Client: The target is a bacterial ABM domain-containing protein: MILVTGSAIARQDSIDEVRRLSLEHVQRSRAEPGCISHAVHVDCENPLKFVFIEQWADRAALLAHFAVPASRGFARALQALVSEPTTLEVYDAARMTGL

The starting design is a 70-residue minibinder: QEEEEEFEKYVRIFAVIALEALAEGELTEEEAKKLVKDFASGYGPPDREYIKKLFEEVFEKYKELKRKSQ

Predicted starting complex, target first:
């Protein structure tokens, strides 16, 4: 299972647009083959910081997600709305039984 | 300059994940080539050529890692 974390720090005048685009992106991504989960959150200590938590069945599913035109469109649109470069981290992960 | 850095970052992330998928046996070389073609199709010719060259290096690195791992 592939765990992905990402963040986007919106400019103050861009919060509503970042929220709208992020919700559209995660909702669309949930229908993609191999998407286990995709959700976006606001950092309780920084209301400008949007945190993405994703789970993909395998690397192939994540690669296909990157190739979706709408996903690339979201990434490009987000660049114009953030105050610093976005982050993306990818982990090979397994759920521990009994936790 | 920032657009070029973001493009190269995104392509590099894709390349690392593809190399690992090949190494773990999650993809065959043919499957990986198809995904690279689909990914590259979203870009114009100069960027598409950059992606193509990078993946030639990825496939060579995969073959090297495969030899080392037996």

Where does it sit?

Consultant: On a helical stretch of the target from Arg59 to Gln79, and beside strand residues Leu88 and Val90. Leu63, Phe66 and Ala67 offer nonpolar surface, flanked by Arg59, Arg72 and Arg76. Every structure and binding outcome here is a computed prediction, not a measurement.

Client: The first trial is Phe7Asp+Tyr10Met, in the binder's first helix, where neither old residue steadily touches the target. Is binding diminished?

Consultant: No, it is predicted to be enhanced, and this becomes the running best. Met10 packs against target Phe66 and Leu88, while Asp7 finds no steady partner. Flexible methionine may suit that nonpolar patch, though the pair shares the credit.

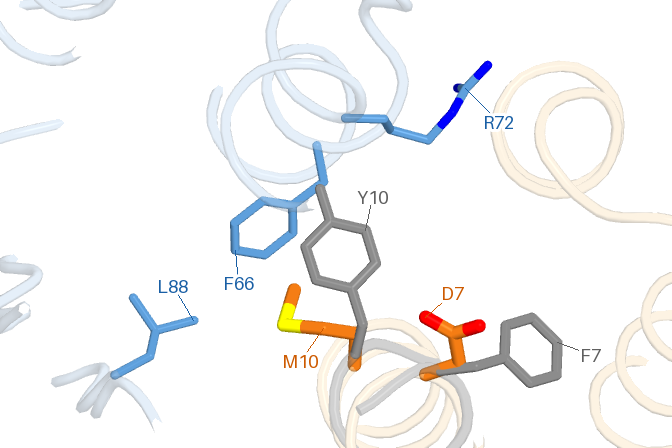
Phe7Asp+Tyr10Met near target Phe66, Arg72 and Leu88, with old side chains gray, new ones orange and target residues blue. These views use one predicted model apiece and draw its polar contacts as dashes; some don't hold up in repeat predictions, and the text doesn't count them.

Client: Binder loop residue Glu26 salt-bridges target Arg59 and hydrogen-bonds to its backbone; second-helix Phe39 touches target Phe66, Ala67 and Arg72. Does Glu26Leu+Phe39Tyr raise, lower or preserve binding?

Consultant: It lowers predicted binding. Leu26 touches only target Asp58, and Tyr39 loses Ala67 while gaining a backbone hydrogen bond with Arg72. Binder Glu24 takes over the salt bridge, perhaps an incomplete substitute.

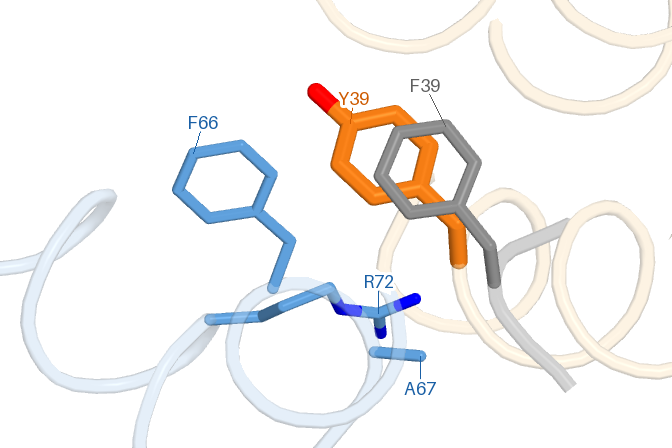
Phe39Tyr beside target Phe66, Ala67 and Arg72.

Client: Binder loop residue Leu27 rests on target Ala60, and second-helix Asp38 makes a backbone hydrogen bond with target Arg72. Is Leu27Val+Asp38Ala likely to hurt?

Consultant: No, the modelled interaction stays about the same, so the running best stands. Val27 still reaches Ala60 and Ala38 grazes target Ala67, suggesting that smaller side chains suffice here.

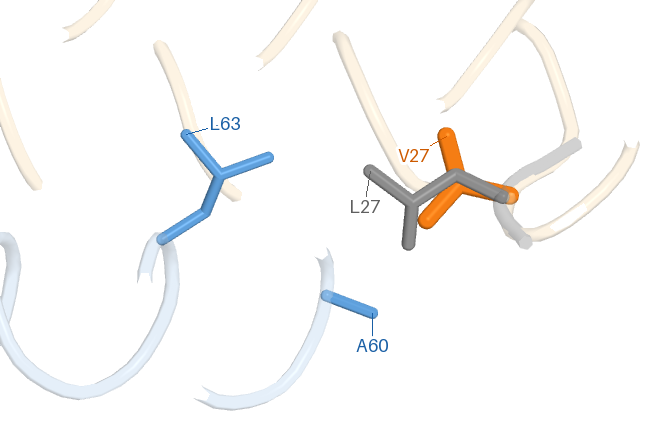
Leu27Val beside target Ala60 and Leu63.

Client: I need a binder at least as good as the running best. Does Phe14Met+Ser41Gly clear that bar? First-helix Phe14 lies against target Leu63 and Phe66; second-helix Ser41 skims target Arg72.

Consultant: No, it is predicted to fall short. Both keep their partners, so the contacts don't explain it. Methionine may fill the space less well than a ring, or glycine may loosen the helix.

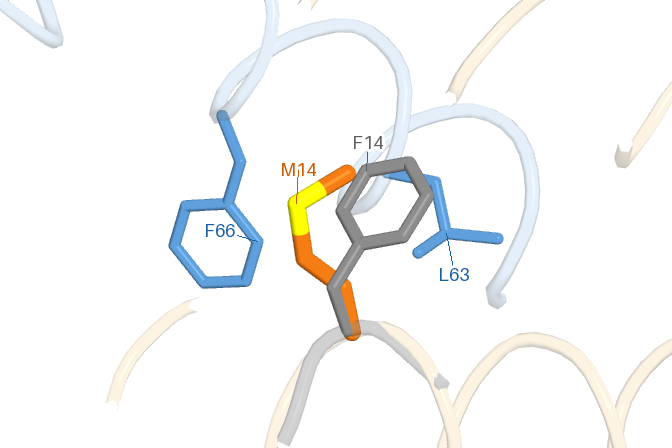
Phe14Met beside target Leu63 and Phe66.

Client: First-helix Glu6 touches target Gln79, and second-helix Gly42 hardly reaches target Arg72 and Arg76. Is binding diminished with Glu6Tyr+Gly42Thr?

Consultant: No, the models show it enhanced, making this the running best. Tyr6 covers target Ala75 and Gln79, Thr42 meets Ala67 and Arg72, and binder Asp7 now salt-bridges Arg72. Both larger side chains plausibly fill unused space.

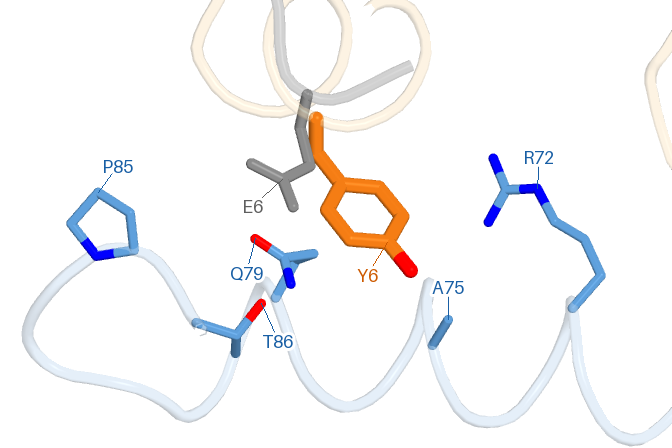
Glu6Tyr among target Arg72, Ala75, Gln79, Pro85 and Thr86.

Client: Binder Glu26 still pairs with target Arg59, while loop residue Tyr43 packs and hydrogen-bonds with target Arg72. What does Glu26Gln+Tyr43His do to binding?

Consultant: It lowers it sharply in the predictions. His43 keeps both kinds of contact, but Gln26 retains only a hydrogen bond to Arg59. The lost charge is a likely cause, though the smaller ring could contribute.

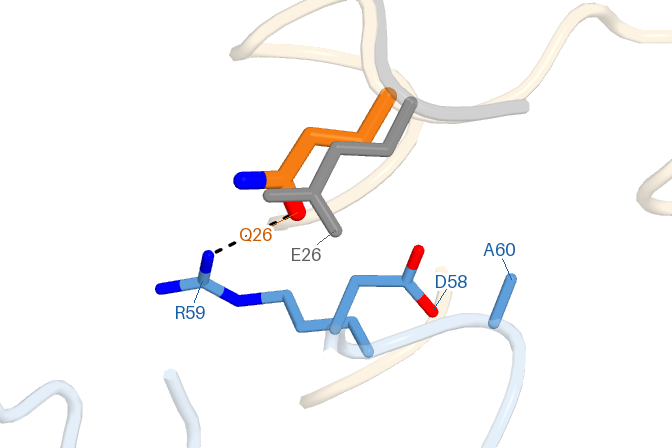
Glu26Gln beside target Asp58, Arg59 and Ala60.

Client: Could you tell me whether Ala18Gly+Glu26Leu is likely to hurt? First-helix Ala18 brushes target Leu63, and Glu26 holds its Arg59 salt bridge.

Consultant: Yes, it likely hurts badly. The models cannot place the binder reliably, so new contacts are unknown. Leucine cannot pair with arginine, and glycine may additionally weaken the helix.

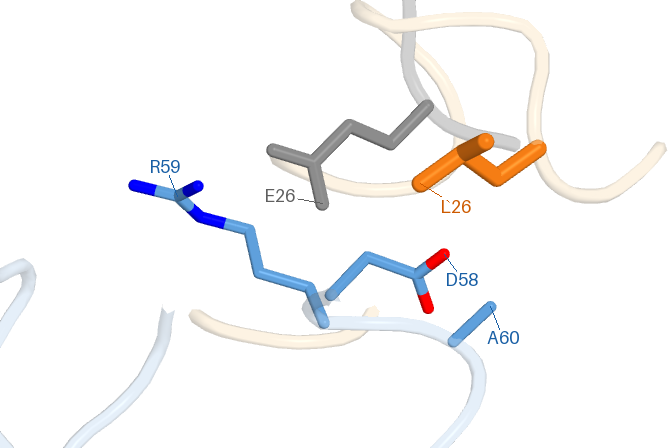
Glu26Leu near target Asp58, Arg59 and Ala60.

Client: Does Ile17Leu+Glu26Arg at least match the running best? First-helix Ile17 nestles among target Arg59, Leu63 and Val90, and Glu26 is Arg59's partner.

Consultant: No, it is predicted to fall far short, again without a trustworthy placement. Arg26 would bring positive charge toward target Arg59, a plausible penalty that cannot be separated from the altered shape at 17.

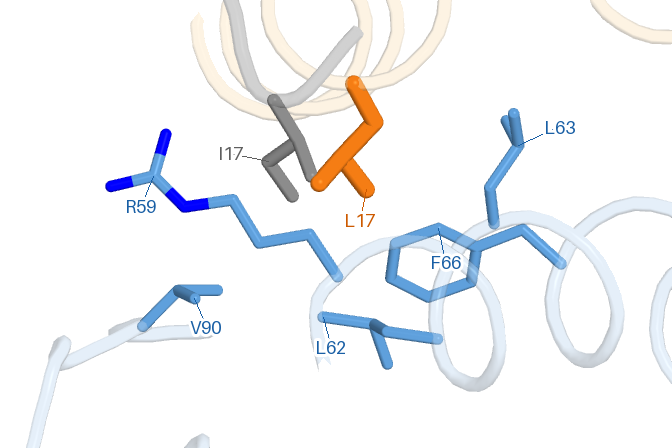
Ile17Leu near target Arg59, Leu63 and Val90.

Client: First-helix Glu24 only grazes target Arg59, and binder Leu27 sits on target Ala60. Is binding diminished in Glu24Ala+Leu27Phe?

Consultant: Yes, predicted binding is greatly diminished. Ala24 has no steady contact, while Phe27 reaches both Ala60 and Leu63. The ring may be too bulky despite its extra contact, though the change at 24 could also matter.

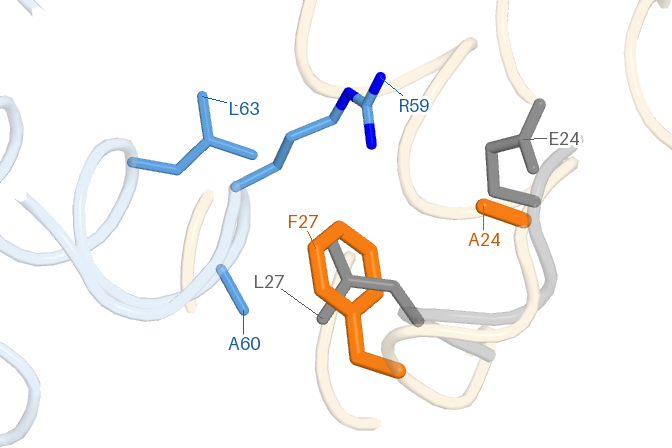
Glu24Ala+Leu27Phe beside target Arg59, Ala60 and Leu63.

Client: Binder Ile17 touches target Arg59, Leu63 and Val90; binder Phe39 touches target Phe66 and Ala67. Does Ile17Phe+Phe39Leu raise, lower or preserve binding?

Consultant: It lowers computed binding steeply, and no dependable arrangement emerges. Both residues stay hydrophobic, so shape is the suspect: a ring may crowd position 17, or leucine may underfill 39.

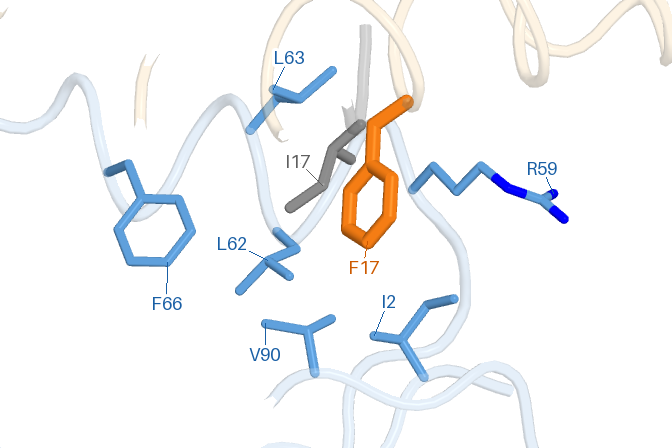
Ile17Phe near target Arg59, Leu63, Phe66 and Val90.

Client: First-helix Glu2 skims target Gln79 and Pro85, and binder Asp38 skims target Ala67. Would Glu2Met+Asp38Trp hurt the interaction?

Consultant: Yes, severely, the predictions say. Met2 has no steady partner. Trp38 presses on Ala67, but binder Leu35 loses target Ala64, Phe39 loses Phe66, and Asp7 switches from Arg72 to Arg76. The large ring may push the second helix aside.

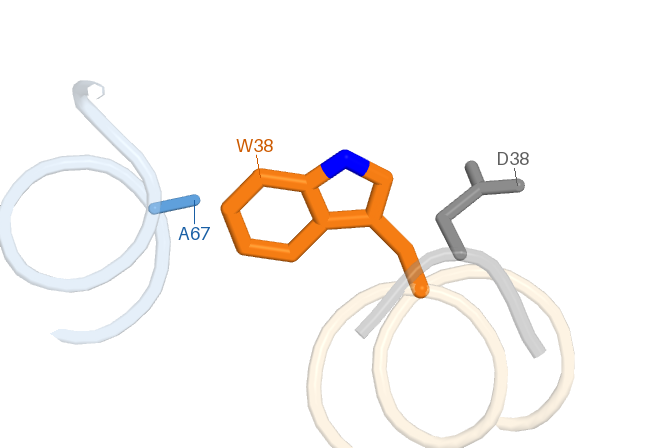
Asp38Trp beside target Ala67, with the old binder laid onto the new pose.

Client: Binder Met10 contacts target Phe66 and Leu88, and Phe14 contacts target Leu63 and Phe66. Is Met10Tyr+Phe14Tyr as good as the running best?

Consultant: No, it is predicted to be far weaker. Tyr10 trades Phe66 for Ala75, while Tyr14 keeps its partners and hydrogen-bonds to Leu63's backbone. Binder Tyr6 loses Ala75, and Asp7 loses its Arg72 salt bridge. The bulkier, more polar residues probably fit this patch poorly.

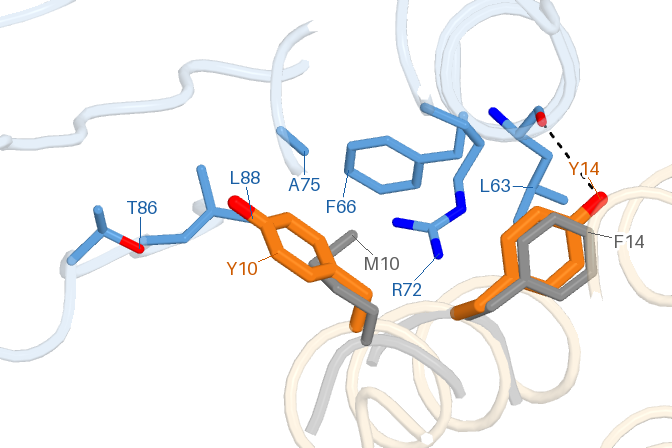
Met10Tyr+Phe14Tyr among target Leu63, Phe66, Ala75 and Leu88.

Client: Binder Leu27 rests on target Ala60, and Phe39 on target Phe66 and Ala67. Does Leu27Val+Phe39Ile diminish binding?

Consultant: Yes, heavily in the models. Val27 hardly reaches Ala60, Ile39 adds target Leu63, and binder Met10 loses both Phe66 and Leu88. Valine was tolerated earlier, so suspicion falls on branched Ile39 shifting the fit.

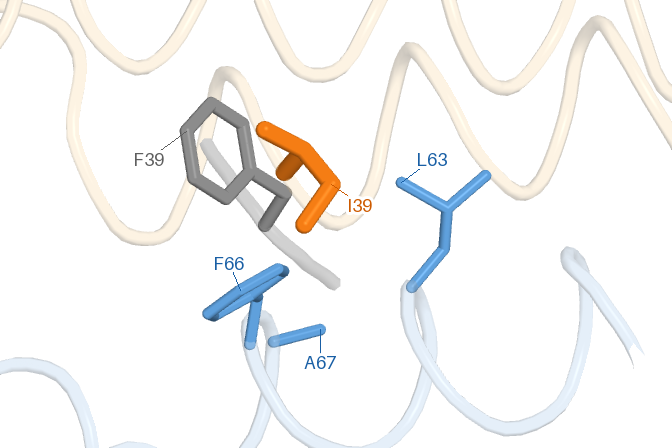
Phe39Ile beside target Leu63, Phe66 and Ala67.

Client: How does Glu2Ser+Asp38Tyr affect binding? Binder Glu2 lightly touches target Gln79 and Pro85, as Asp38 does Ala67.

Consultant: It lowers predicted binding greatly. Ser2 makes no steady contact, Tyr38 leans on Ala67, and binder Leu35 again loses target Ala64. Bulk at 38 looks unwelcome, since alanine was tolerated, but both aromatic variants also remove Glu2.

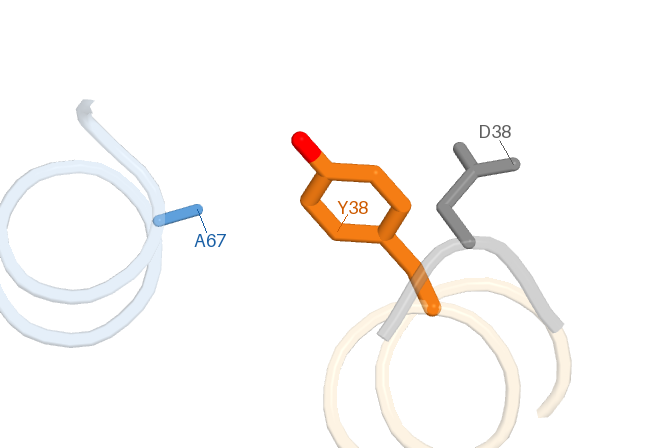
Asp38Tyr beside target Ala67, with the old binder laid onto the new pose.

Client: First-helix Glu3 salt-bridges target Arg76, and binder Tyr43 packs and hydrogen-bonds with target Arg72. Is Glu3Asp+Tyr43Val likely to hurt?

Consultant: Yes, it is expected to. Asp3 only brushes Arg76 and Gln79, and Val43 leaves Arg72, just grazing Arg76. Both seem too short for their former partners, even though binder Asp7 gains an Arg76 salt bridge.

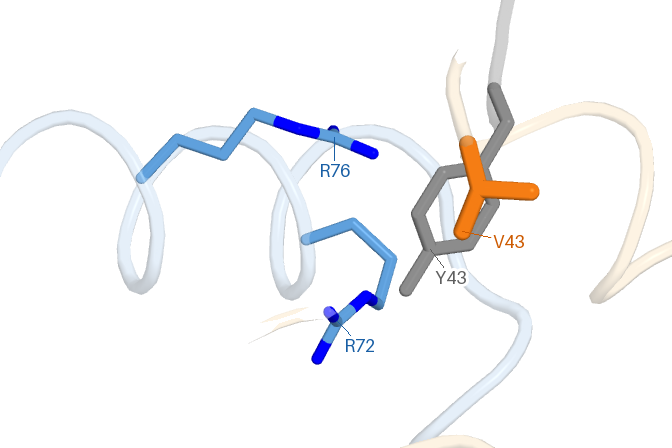
Tyr43Val near target Arg72 and Arg76.

Client: Binder Glu24 grazes target Arg59, and Tyr43 again starts against target Arg72. Does Glu24Lys+Tyr43Phe measure up to the running best?

Consultant: Yes, it is predicted to surpass it, and is carried forward. Phe43 still packs against Arg72, and binder Thr42 gains hydrogen bonds with that arginine, so the tyrosine hydroxyl seems dispensable. Lys24 lies against Arg59 despite their like charges, while binder Glu26 keeps only its salt bridge there. These contacts don't readily explain any benefit from lysine.

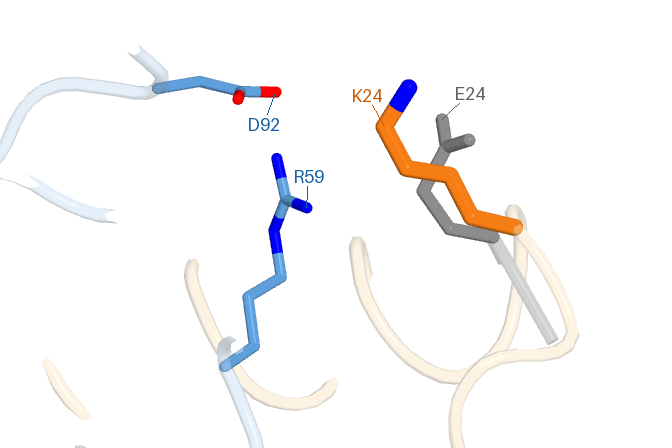
Glu24Lys near target Arg59 and Asp92.

Client: Binder Phe14 lies on target Leu63 and Phe66; the binder's Phe59, in its third helix, has no steady target contact. Is binding diminished with Phe14Met+Phe59Val?

Consultant: Yes, markedly, by prediction. Met14 keeps both partners and Val59 still has none, but binder Ile13 loses Phe66 and Thr42 loses Ala67. Methionine again accompanies a decline, and Val59 may also weaken the binder's own packing.

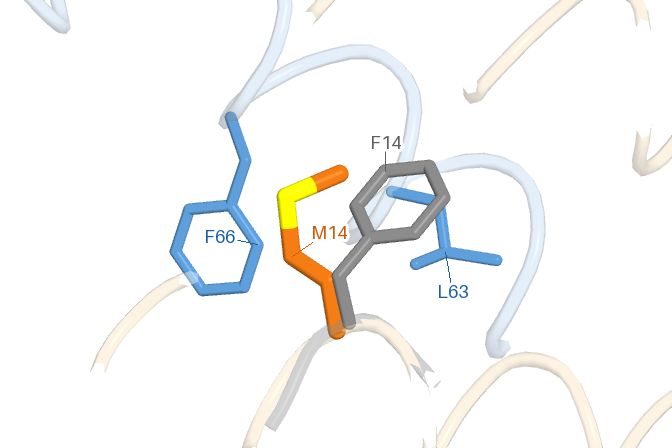
Phe14Met against target Leu63 and Phe66.

Client: Binder Ala18 brushes target Leu63, and second-helix Leu35 touches target Leu63 and Ala64. Does Ala18Leu+Leu35Met raise, lower or preserve binding?

Consultant: It roughly preserves predicted binding, so the running best stays. Leu18 packs against Leu63, Met35 adds Ala60, and Thr42's backbone hydrogen bond moves from target Arg72 to Arg76. Extra nonpolar contact here apparently fits without helping.

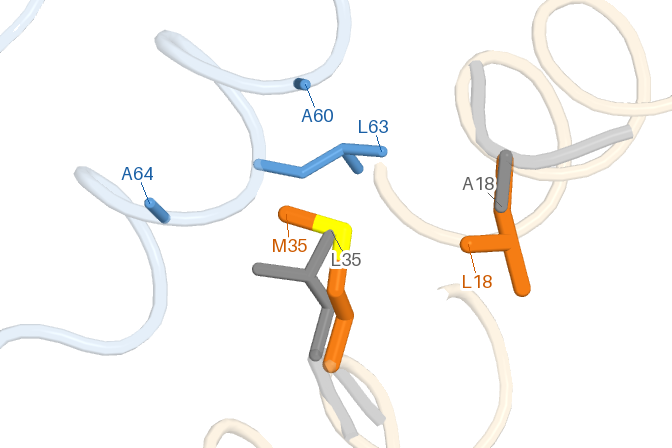
Ala18Leu+Leu35Met beside target Ala60, Leu63 and Ala64.

Client: Which design is best overall?

Consultant: The one combining Phe7Asp+Tyr10Met, Glu6Tyr+Gly42Thr and Glu24Lys+Tyr43Phe. It is predicted to bind far better than the start, with a confidently modelled interface.

Its sequence is: QEEEEYDEKMVRIFAVIALEALAKGELTEEEAKKLVKDFASTFGPPDREYIKKLFEEVFEKYKELKRKSQ

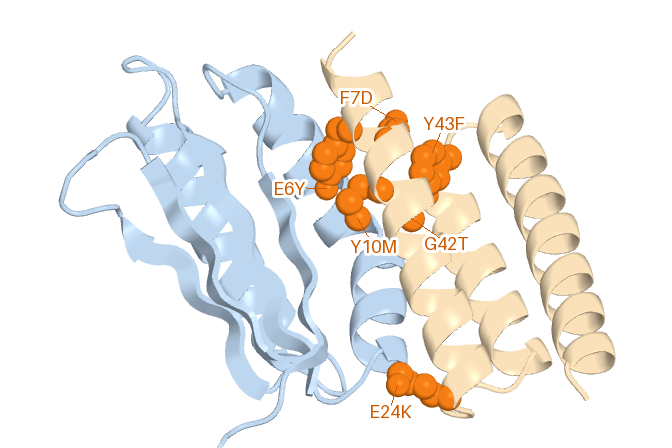
The final complex, with the target pale blue, the binder pale orange and side chains that differ from the start as orange spheres.

Client: So what does this target want from a binder?

Consultant: The predictions favor a closely fitted nonpolar center: binder Met10, Ile13, Phe14, Ile17, Leu35 and Phe39 over target Leu63, Phe66, Ala67, Leu88 and Val90. Around it they favor acids facing the arginines, with Glu20 and Glu26 at target Arg59, Glu3 at Arg76, and Asp7 at Arg72 and Arg76. At the rim, Tyr6 covers target Ala75 and Gln79, while Thr42 and the Phe43 ring hold Arg72.

They disfavor removing the negative charge at binder position 26, reshaping Phe14, Ile17 or Phe39, shortening Glu3 or the ring at 43, and placing aromatics at 27 or 38. Because changes come in pairs, each single-position preference is an inference, strongest where it recurs, as at 26, 14 and 39.